Q: What is the target, and where is the binder meant to sit?

A: It is XerC, a bacterial tyrosine recombinase. The site is mostly helical, with hydrophobic patches among many arginines and lysines. All structures and binding effects here are computed, not measured.

Q: The target sequence is MKETIDNYLKYLTYERGSSVHTLKAYTEDFDVFLRFCGEAGIQSFAEIDYRVLMNYLTELSERRLKASSLERKIASLKSLYKYLLREGIVKKNPADLLSSPKKEKRLPAVLEKNEALDLLESIPEDNPLSLRDKTMLTLLYASGLRVSELTGLDIHDIDYRQGVVRVIGKGSKERIVPTGETARKLLAGYLAVREEFCPPDGDRALFLTRRGKRISDRMIRYILEGYIAKLAVNKNVHPHTLRHTFATHLLENGANIRVIQEMLGHSSLSTTQIYTHLSPEKLKESYDKFHPHA

The starting design, a 75-residue minibinder, is MKEYLEIMIDKLKKADKEEAIILLFMLKDFVIDLIELIEENPDIKPEEIDEYIKESFEEILEAFEEFKEYLKSQQ

Predicted complex (target, then binder):
Amino acid sequence: MKETIDNYLKYLTYERGSSVHTLKAYTEDFDVFLRFCGEAGIQSFAEIDYRVLMNYLTELSERRLKASSLERKIASLKSLYKYLLREGIVKKNPADLLSSPKKEKRLPAVLEKNEALDLLESIPEDNPLSLRDKTMLTLLYASGLRVSELTGLDIHDIDYRQGVVRVIGKGSKERIVPTGETARKLLAGYLAVREEFCPPDGDRALFLTRRGKRISDRMIRYILEGYIAKLAVNKNVHPHTLRHTFATHLLENGANIRVIQEMLGHSSLSTTQIYTHLSPEKLKESYDKFHPHA
Amino acid sequence: MKEYLEIMIDKLKKADKEEAIILLFMLKDFVIDLIELIEENPDIKPEEIDEYIKESFEEILEAFEEFKEYLKSQQ
Repeated sequence: MKETIDNYLKYLTYERGSSVHTLKAYTEDFDVFLRFCGEAGIQSFAEIDYRVLMNYLTELSERRLKASSLERKIASLKSLYKYLLREGIVKKNPADLLSSPKKEKRLPAVLEKNEALDLLESIPEDNPLSLRDKTMLTLLYASGLRVSELTGLDIHDIDYRQGVVRVIGKGSKERIVPTGETARKLLAGYLAVREEFCPPDGDRALFLTRRGKRISDRMIRYILEGYIAKLAVNKNVHPHTLRHTFATHLLENGANIRVIQEMLGHSSLSTTQIYTHLSPEKLKESYDKFHPHA
Repeated sequence: MKEYLEIMIDKLKKADKEEAIILLFMLKDFVIDLIELIEENPDIKPEEIDEYIKESFEEILEAFEEFKEYLKSQQ
């Protein structure tokens, strides 16, 4: 493992032109990671899955590391595993699913209760992709799983006889989540078609992308956004309402006005009216609200 | 960064109205997520941001193509 990391650091130096500061920081991060692997009895990168990486990061968090140090270690792991995948040293990238540990997002808060029920009922069960989506969203909305818990599920975490799902929660602690009869039936249906996603041999991930990889937090959110958008289109939401809501939501969350203009100006939705109502002072005020520490 | 944005702009230009709305909803989530990443990580390096954008855009494109197939199956 150490020789492989040394080769990767060489690659960063000679092929990517990374700075000396970046190389030094990554070398220190990987020394810590290798020590963890040794203590856990791990001898190859192929033995490392998402749960191993989460256990590592949780142990570092419990040692009271600064938040910036932990996030750098996540970035270095992601970068290493991209190299390992490109070089064929590993067949899958368990670091793909790592996200900021400070951010645990629930689903977008745009759905009222009856809209959530309408959404779930509207998703068909007659193809693998739709069945995956319906199963995932039912677990999120009806069974109360967090997005990070959903992405971390392995096949063996499902006990469909008892109607429970074993999840890894905050701080790598396990909890047992009861499922409803609807979620249990959907899980059984999805498991029957899971192999159509063509996962690598021996892959344990429950929910997969079209490419057979473990689904990520981001991917789940993008899938949900697609269904929410479809709902909005089906209800004939006025285009001006969508543009106003979209621009306002981005501004309230601190988006740069230039980014908003670029995105909206290149869509089939006209955007010019949104920006003609904004004053420089109102834009500054909105920016300051969302970036109080900038 | 510019290369990834150009890919998304090209997809928006080629999308019909429903497809464009779907892609814009996904891009809205991405922009908010990116802002939070930067705010929560004041020491984040430009190459880390580039990598996050690339990964996010690859996942958006994958989700978007799934929805295009779903939309076709509904006709």

What happens in the first trial, with binder substitutions Glu18→Asp and Asp43→Glu?

A: Glu18 lies against the target's Val233 and forms a salt bridge with its Lys230, while Asp43, in a loop, has no lasting contact. Predicted affinity is lower. Asp18 keeps Val233 but loses the bridge, perhaps because it is shorter; Glu43 adds no contact.

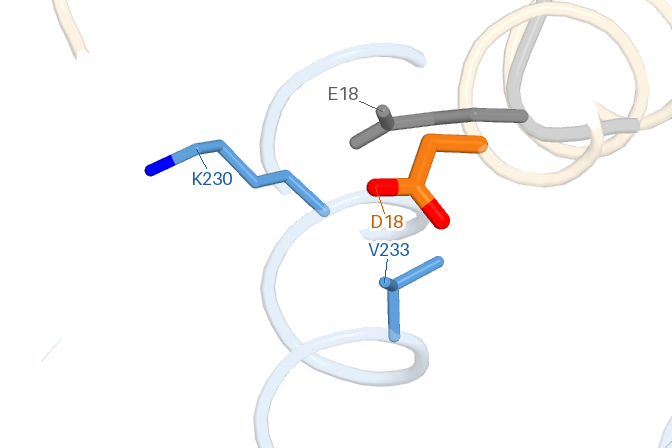
Glu18→Asp beside target Lys230 and Val233, with the old side chain gray, the new one orange and target residues blue. Throughout, dashed lines are the polar contacts of just the one model drawn; some don't hold up in repeat predictions, and the text doesn't count them.

Q: What about Glu36→Trp with Phe67→Ile?

A: Glu36 grazes target Lys105 and Asn253; Phe67, in the binder's third helix, rests on target Ile223, Gly226 and Tyr227. This variant ranks far lower, with no reliable placement. Isoleucine may cover that patch less well than a flat ring, though Trp36 could also be responsible.

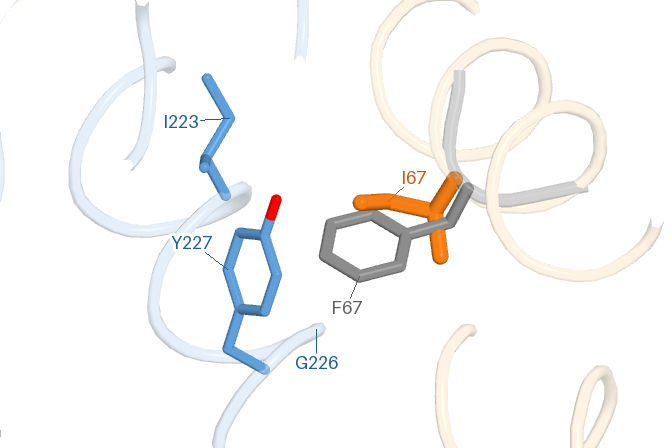
Phe67→Ile overlaid on the earlier pose, near target Ile223, Gly226 and Tyr227.

Q: And Glu66→Leu with Phe67→Trp?

A: Beside Phe67's patch, Glu66 touches target Leu129 and Arg210 and pairs with Arg132. Predicted affinity is much lower, and the binding position is uncertain. Leucine cannot form that salt bridge, and tryptophan may be too large where phenylalanine fits.

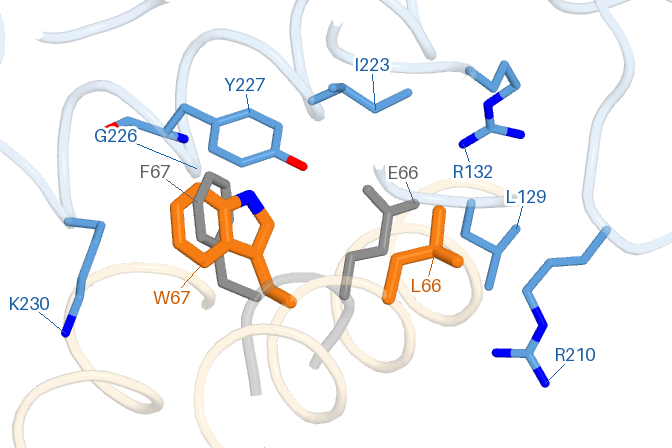
Glu66→Leu and Phe67→Trp near target Arg132, Arg210, Ile223 and Tyr227.

Q: How do Phe25→Arg and Ile60→Tyr fare?

A: Phe25, in the binder's second helix, nestles among target Glu225, Ile228, Ala229 and Leu242; Ile60 meets target Tyr222. The pair ranks far lower and yields no trustworthy complex. Burying a charge in that largely hydrophobic patch is probably costly, and Tyr60 may add crowding.

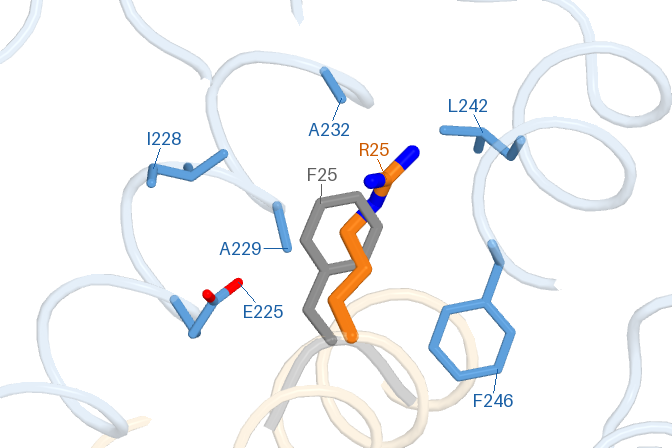
Phe25→Arg overlaid on the earlier pose, near target Ile228, Ala229 and Leu242.

Q: What comes of Asp29→Gln and Gln74→Glu?

A: Asp29 contacts target Arg221 and Tyr222, bridging to the arginine, but sits near the like-charged Glu225. Gln74 has no regular partner. Predicted affinity is higher, making this the running best. Gln29 keeps those neighbors, giving up both bridge and repulsion, while Glu74 pairs with target Lys230 as the binder repositions. Either change could explain the gain.

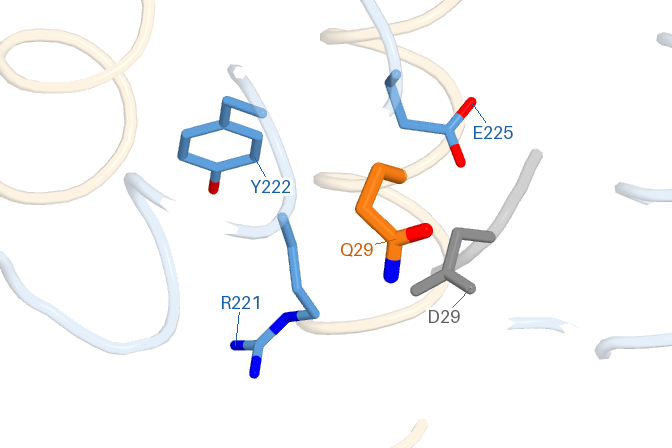
Asp29→Gln beside target Arg221, Tyr222 and Glu225.

Q: Building on that, what about Glu55→Asp and Ala63→Val?

A: Glu55 forms a salt bridge with target Arg218; Ala63 only brushes target Met219, Tyr222 and Ile223. The design ranks higher and becomes the running best. Val63 settles against Tyr222 and Ile223, plausibly filling space that alanine leaves empty. Asp55 hardly reaches Arg218, and binder Glu18 loses its bridge as the binder moves, so neither pairing seems essential.

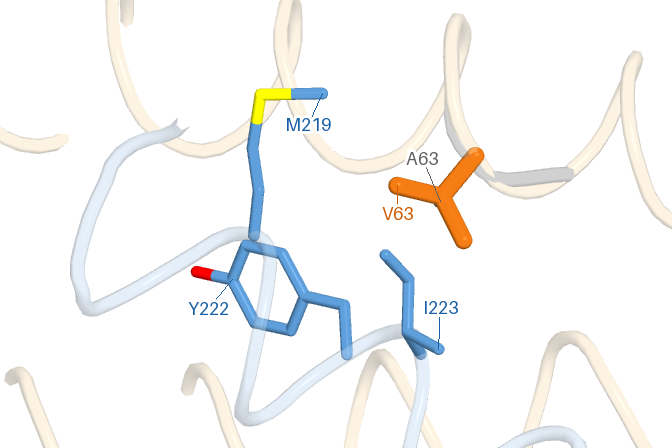
Ala63→Val near target Met219, Tyr222 and Ile223, with the old binder overlaid on the new pose.

Q: What do Lys17→Phe and Pro46→Glu do?

A: Neither original residue engages the target consistently. Predicted affinity is essentially unchanged, so neither substitution is kept. Phe17 reaches target Val233 and Glu46 finds no partner; the added contact may be too peripheral to matter.

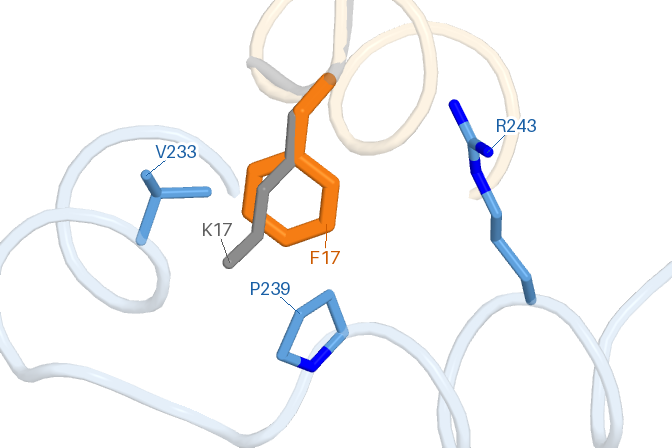
Lys17→Phe near target Val233, Pro239 and Arg243, with the old binder overlaid on the new pose.

Q: And Glu51→Ile with Glu69→Trp?

A: Glu51 has no stable contact in the running best, whereas Glu69 pairs with target Arg210. This one ranks lower. Ile51 stays unengaged, Trp69 only skims Arg210, and binder Glu36 loses a bridge to target Lys105 as the binder moves. The lost charge pairs are a likely cause.

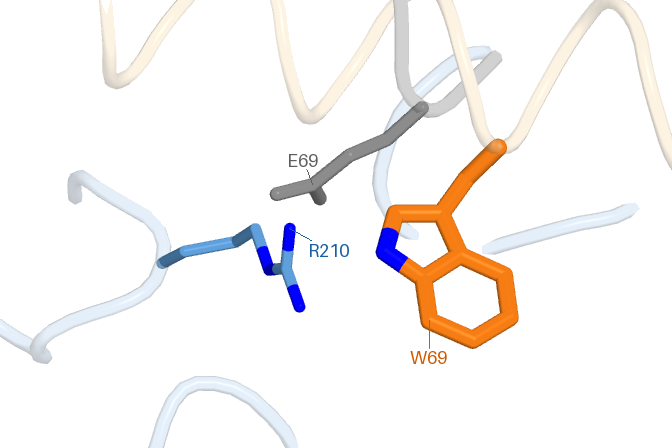
Glu69→Trp beside target Arg210.

Q: What if Lys17→Phe comes with Leu5→Ala?

A: Leu5, in the binder's first helix, lacks a regular target partner, as does Lys17. The ranking is about level with the running best, which stays. Ala5 grazes target Gln261 and Phe17 meets target Val233 and Leu242, so extra hydrophobic contact here again brings no evident benefit.

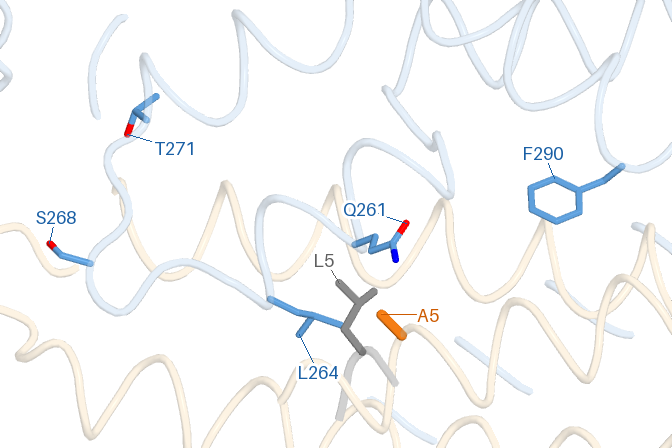
Leu5→Ala near target Gln261, Leu264 and Ser268.

Q: How about Val31→Phe with Pro46→Glu?

A: Val31 leans on target Met263, and Pro46 is unengaged. Predicted affinity holds roughly steady, and the pair is not adopted. Phe31 touches both Met263 and Leu264 on the target, while Glu46 again finds nothing. There seems to be room for a ring, but little reward.

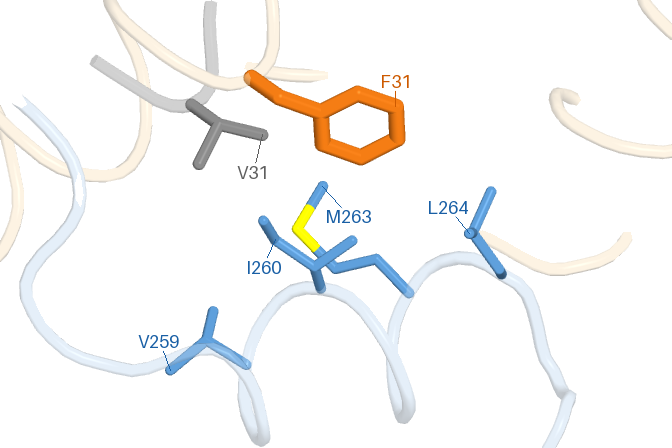
Val31→Phe near target Ile260, Met263 and Leu264.

Q: What happens with Lys45→Thr and Glu59→Asp?

A: Lys45 is a loop residue without a lasting contact. Glu59 hydrogen-bonds to target Ser216, pairs with Arg218 and lies along Met219 and Tyr222. The variant ranks about the same and is set aside. Asp59 loses the hydrogen bond but keeps the rest, suggesting that charge matters more than length here. Thr45 just brushes target Thr22 and Arg72.

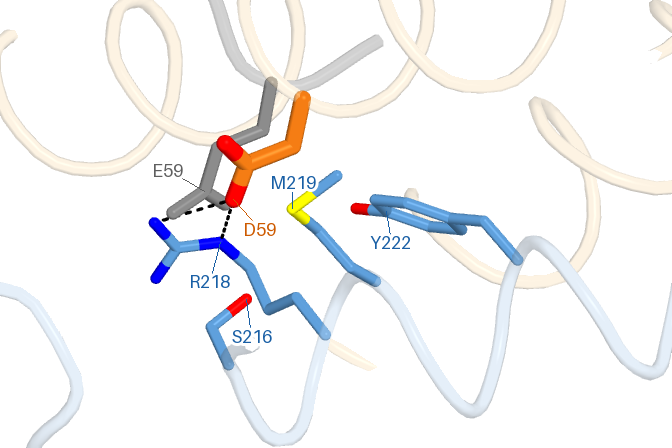
Glu59→Asp among target Ser216, Arg218, Met219 and Tyr222.

Q: And Leu34→Asn with Val63→Ile?

A: Leu34 makes no consistent target contact; Val63 sits against target Tyr222 and Ile223. Predicted affinity is far lower, with no dependable docking position. Isoleucine may overfill a space that suits valine, or polar Asn34 may disturb the binder's own core. This trial cannot separate the two.

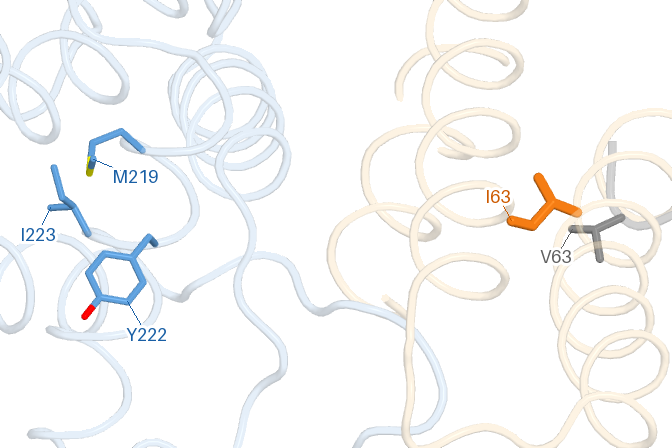
Val63→Ile beside target Met219, Tyr222 and Ile223.

Q: What about Ile35→Tyr and Glu62→Gly?

A: Ile35 has no stable partner in the running best, while Glu62 pairs with target Arg211 and touches Met219. The combination ranks lower. Tyr35 meets target Gly254 and Ala255, hydrogen-bonding to the glycine's backbone, but Gly62 loses its contacts. That loss, with glycine's tendency to loosen a helix, may outweigh the new bond.

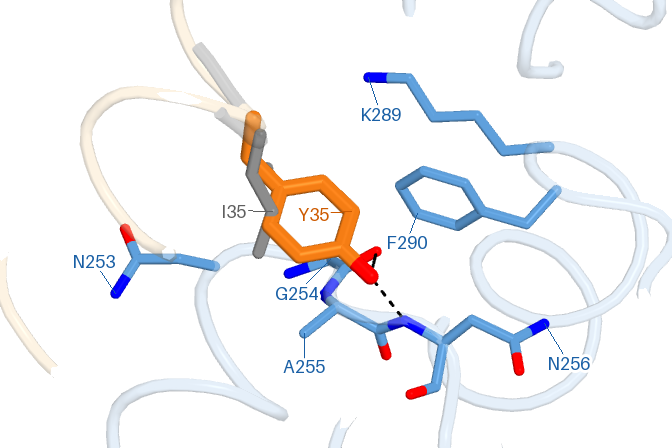
Ile35→Tyr near target Gly254 and Ala255, with the old binder overlaid on the new pose.

Q: How do Phe25→Glu and Glu40→Asp turn out?

A: Phe25 occupies its patch, which now includes target Phe246. Glu40 touches target Lys103 and lies near the like-charged Glu71. Predicted affinity is much lower, and no convincing complex emerges. As with arginine, a charge probably suits Phe25's hydrophobic surroundings poorly, and target Glu225 could repel this one. Asp40's share is unknown.

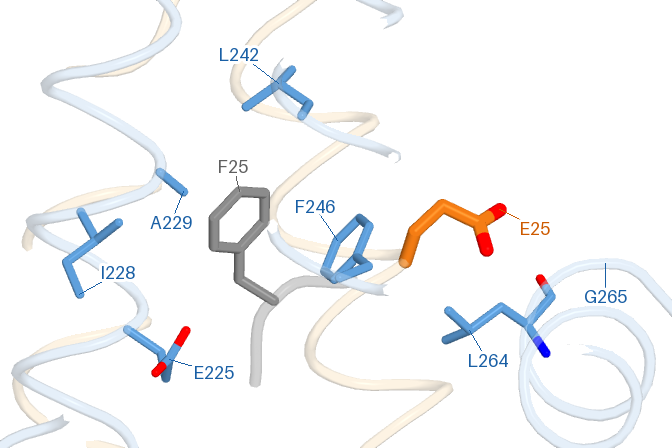
Phe25→Glu overlaid on the earlier pose, near target Glu225, Ile228, Leu242 and Phe246.

Q: And Lys2→Arg with Ile38→Tyr?

A: Neither Lys2 nor Ile38 has a regular target partner. The ranking scarcely moves, and the running best stands. Arg2 remains unengaged and Tyr38 only grazes target Tyr275, so both probably lie outside the main interface.

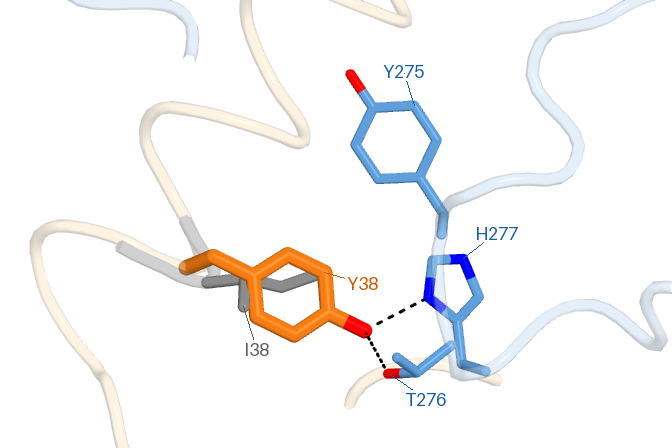
Ile38→Tyr near target Tyr275, Thr276 and His277, with the old binder overlaid on the new pose.

Q: What do Met26→Tyr and Glu36→Asp do?

A: Met26 rests on target Tyr222, and Glu36 now pairs with target Lys103 and Lys105. Predicted affinity is lower. Tyr26 adds target Glu225 and Gly226 to its contacts, but Asp36 loses its salt bridges, and the binder's shift draws its Phe67 off target Ile223. The shorter acid may fall short, or the ring may displace the helices.

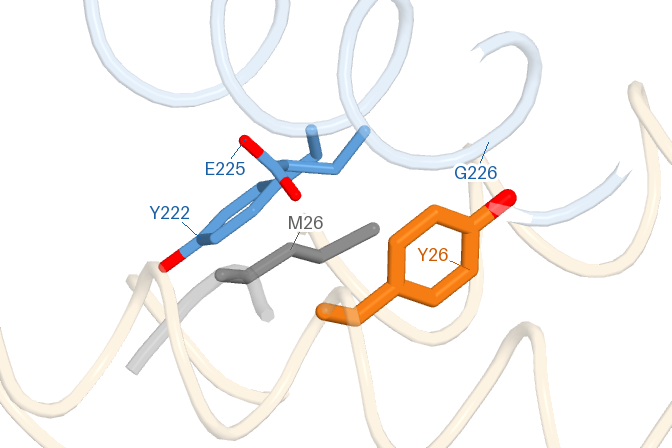
Met26→Tyr beside target Tyr222, Glu225 and Gly226.

Q: Which design is best overall?

A: The one carrying Asp29→Gln, Glu55→Asp, Ala63→Val and Gln74→Glu. It ranks far higher than the start, with a confidently predicted interface. Its sequence is MKEYLEIMIDKLKKADKEEAIILLFMLKQFVIDLIELIEENPDIKPEEIDEYIKDSFEEILEVFEEFKEYLKSEQ

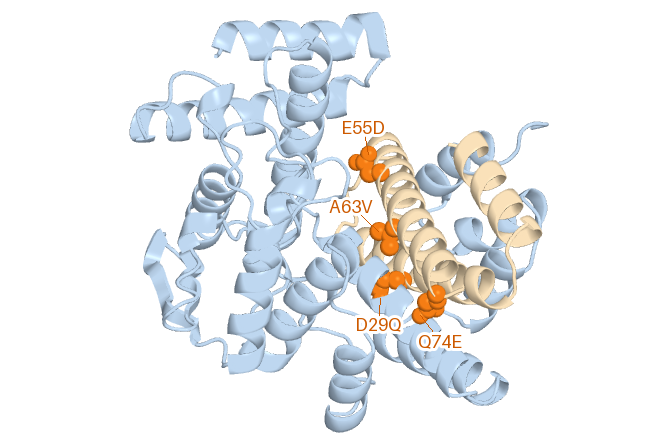
The final complex, with the target pale blue, the binder pale orange and side chains that differ from the start as orange spheres.

Q: What does this target want from a binder?

A: The predictions favor the binder's second and third helices gripping the target helix that includes Arg218 through Val233. Substitutions came in pairs, so individual preferences are inferences. At the center, the favored binder residues are Phe25 against target Ile228, Ala229, Leu242 and Phe246, Phe67 over target Ile223, Gly226 and Tyr227, and Met26, Ile60 and compact Val63 around target Tyr222. Neutral Gln29 appears to suit the spot beside target Glu225.

Around that center, the predictions favor acids facing the target's positive charges: Glu36 with Lys103 and Lys105, Glu or Asp59 with Arg218, Glu62 with Arg211, Glu66 with Arg132, Glu69 with Arg210, and Glu74 with Lys230. Added rings at binder positions 17, 31 and 38 show no clear benefit. The predictions argue against a charge at 25, replacing Phe67, enlarging Met26 or Val63, putting a polar residue at 34, and removing the acids at 36, 62, 66 or 69.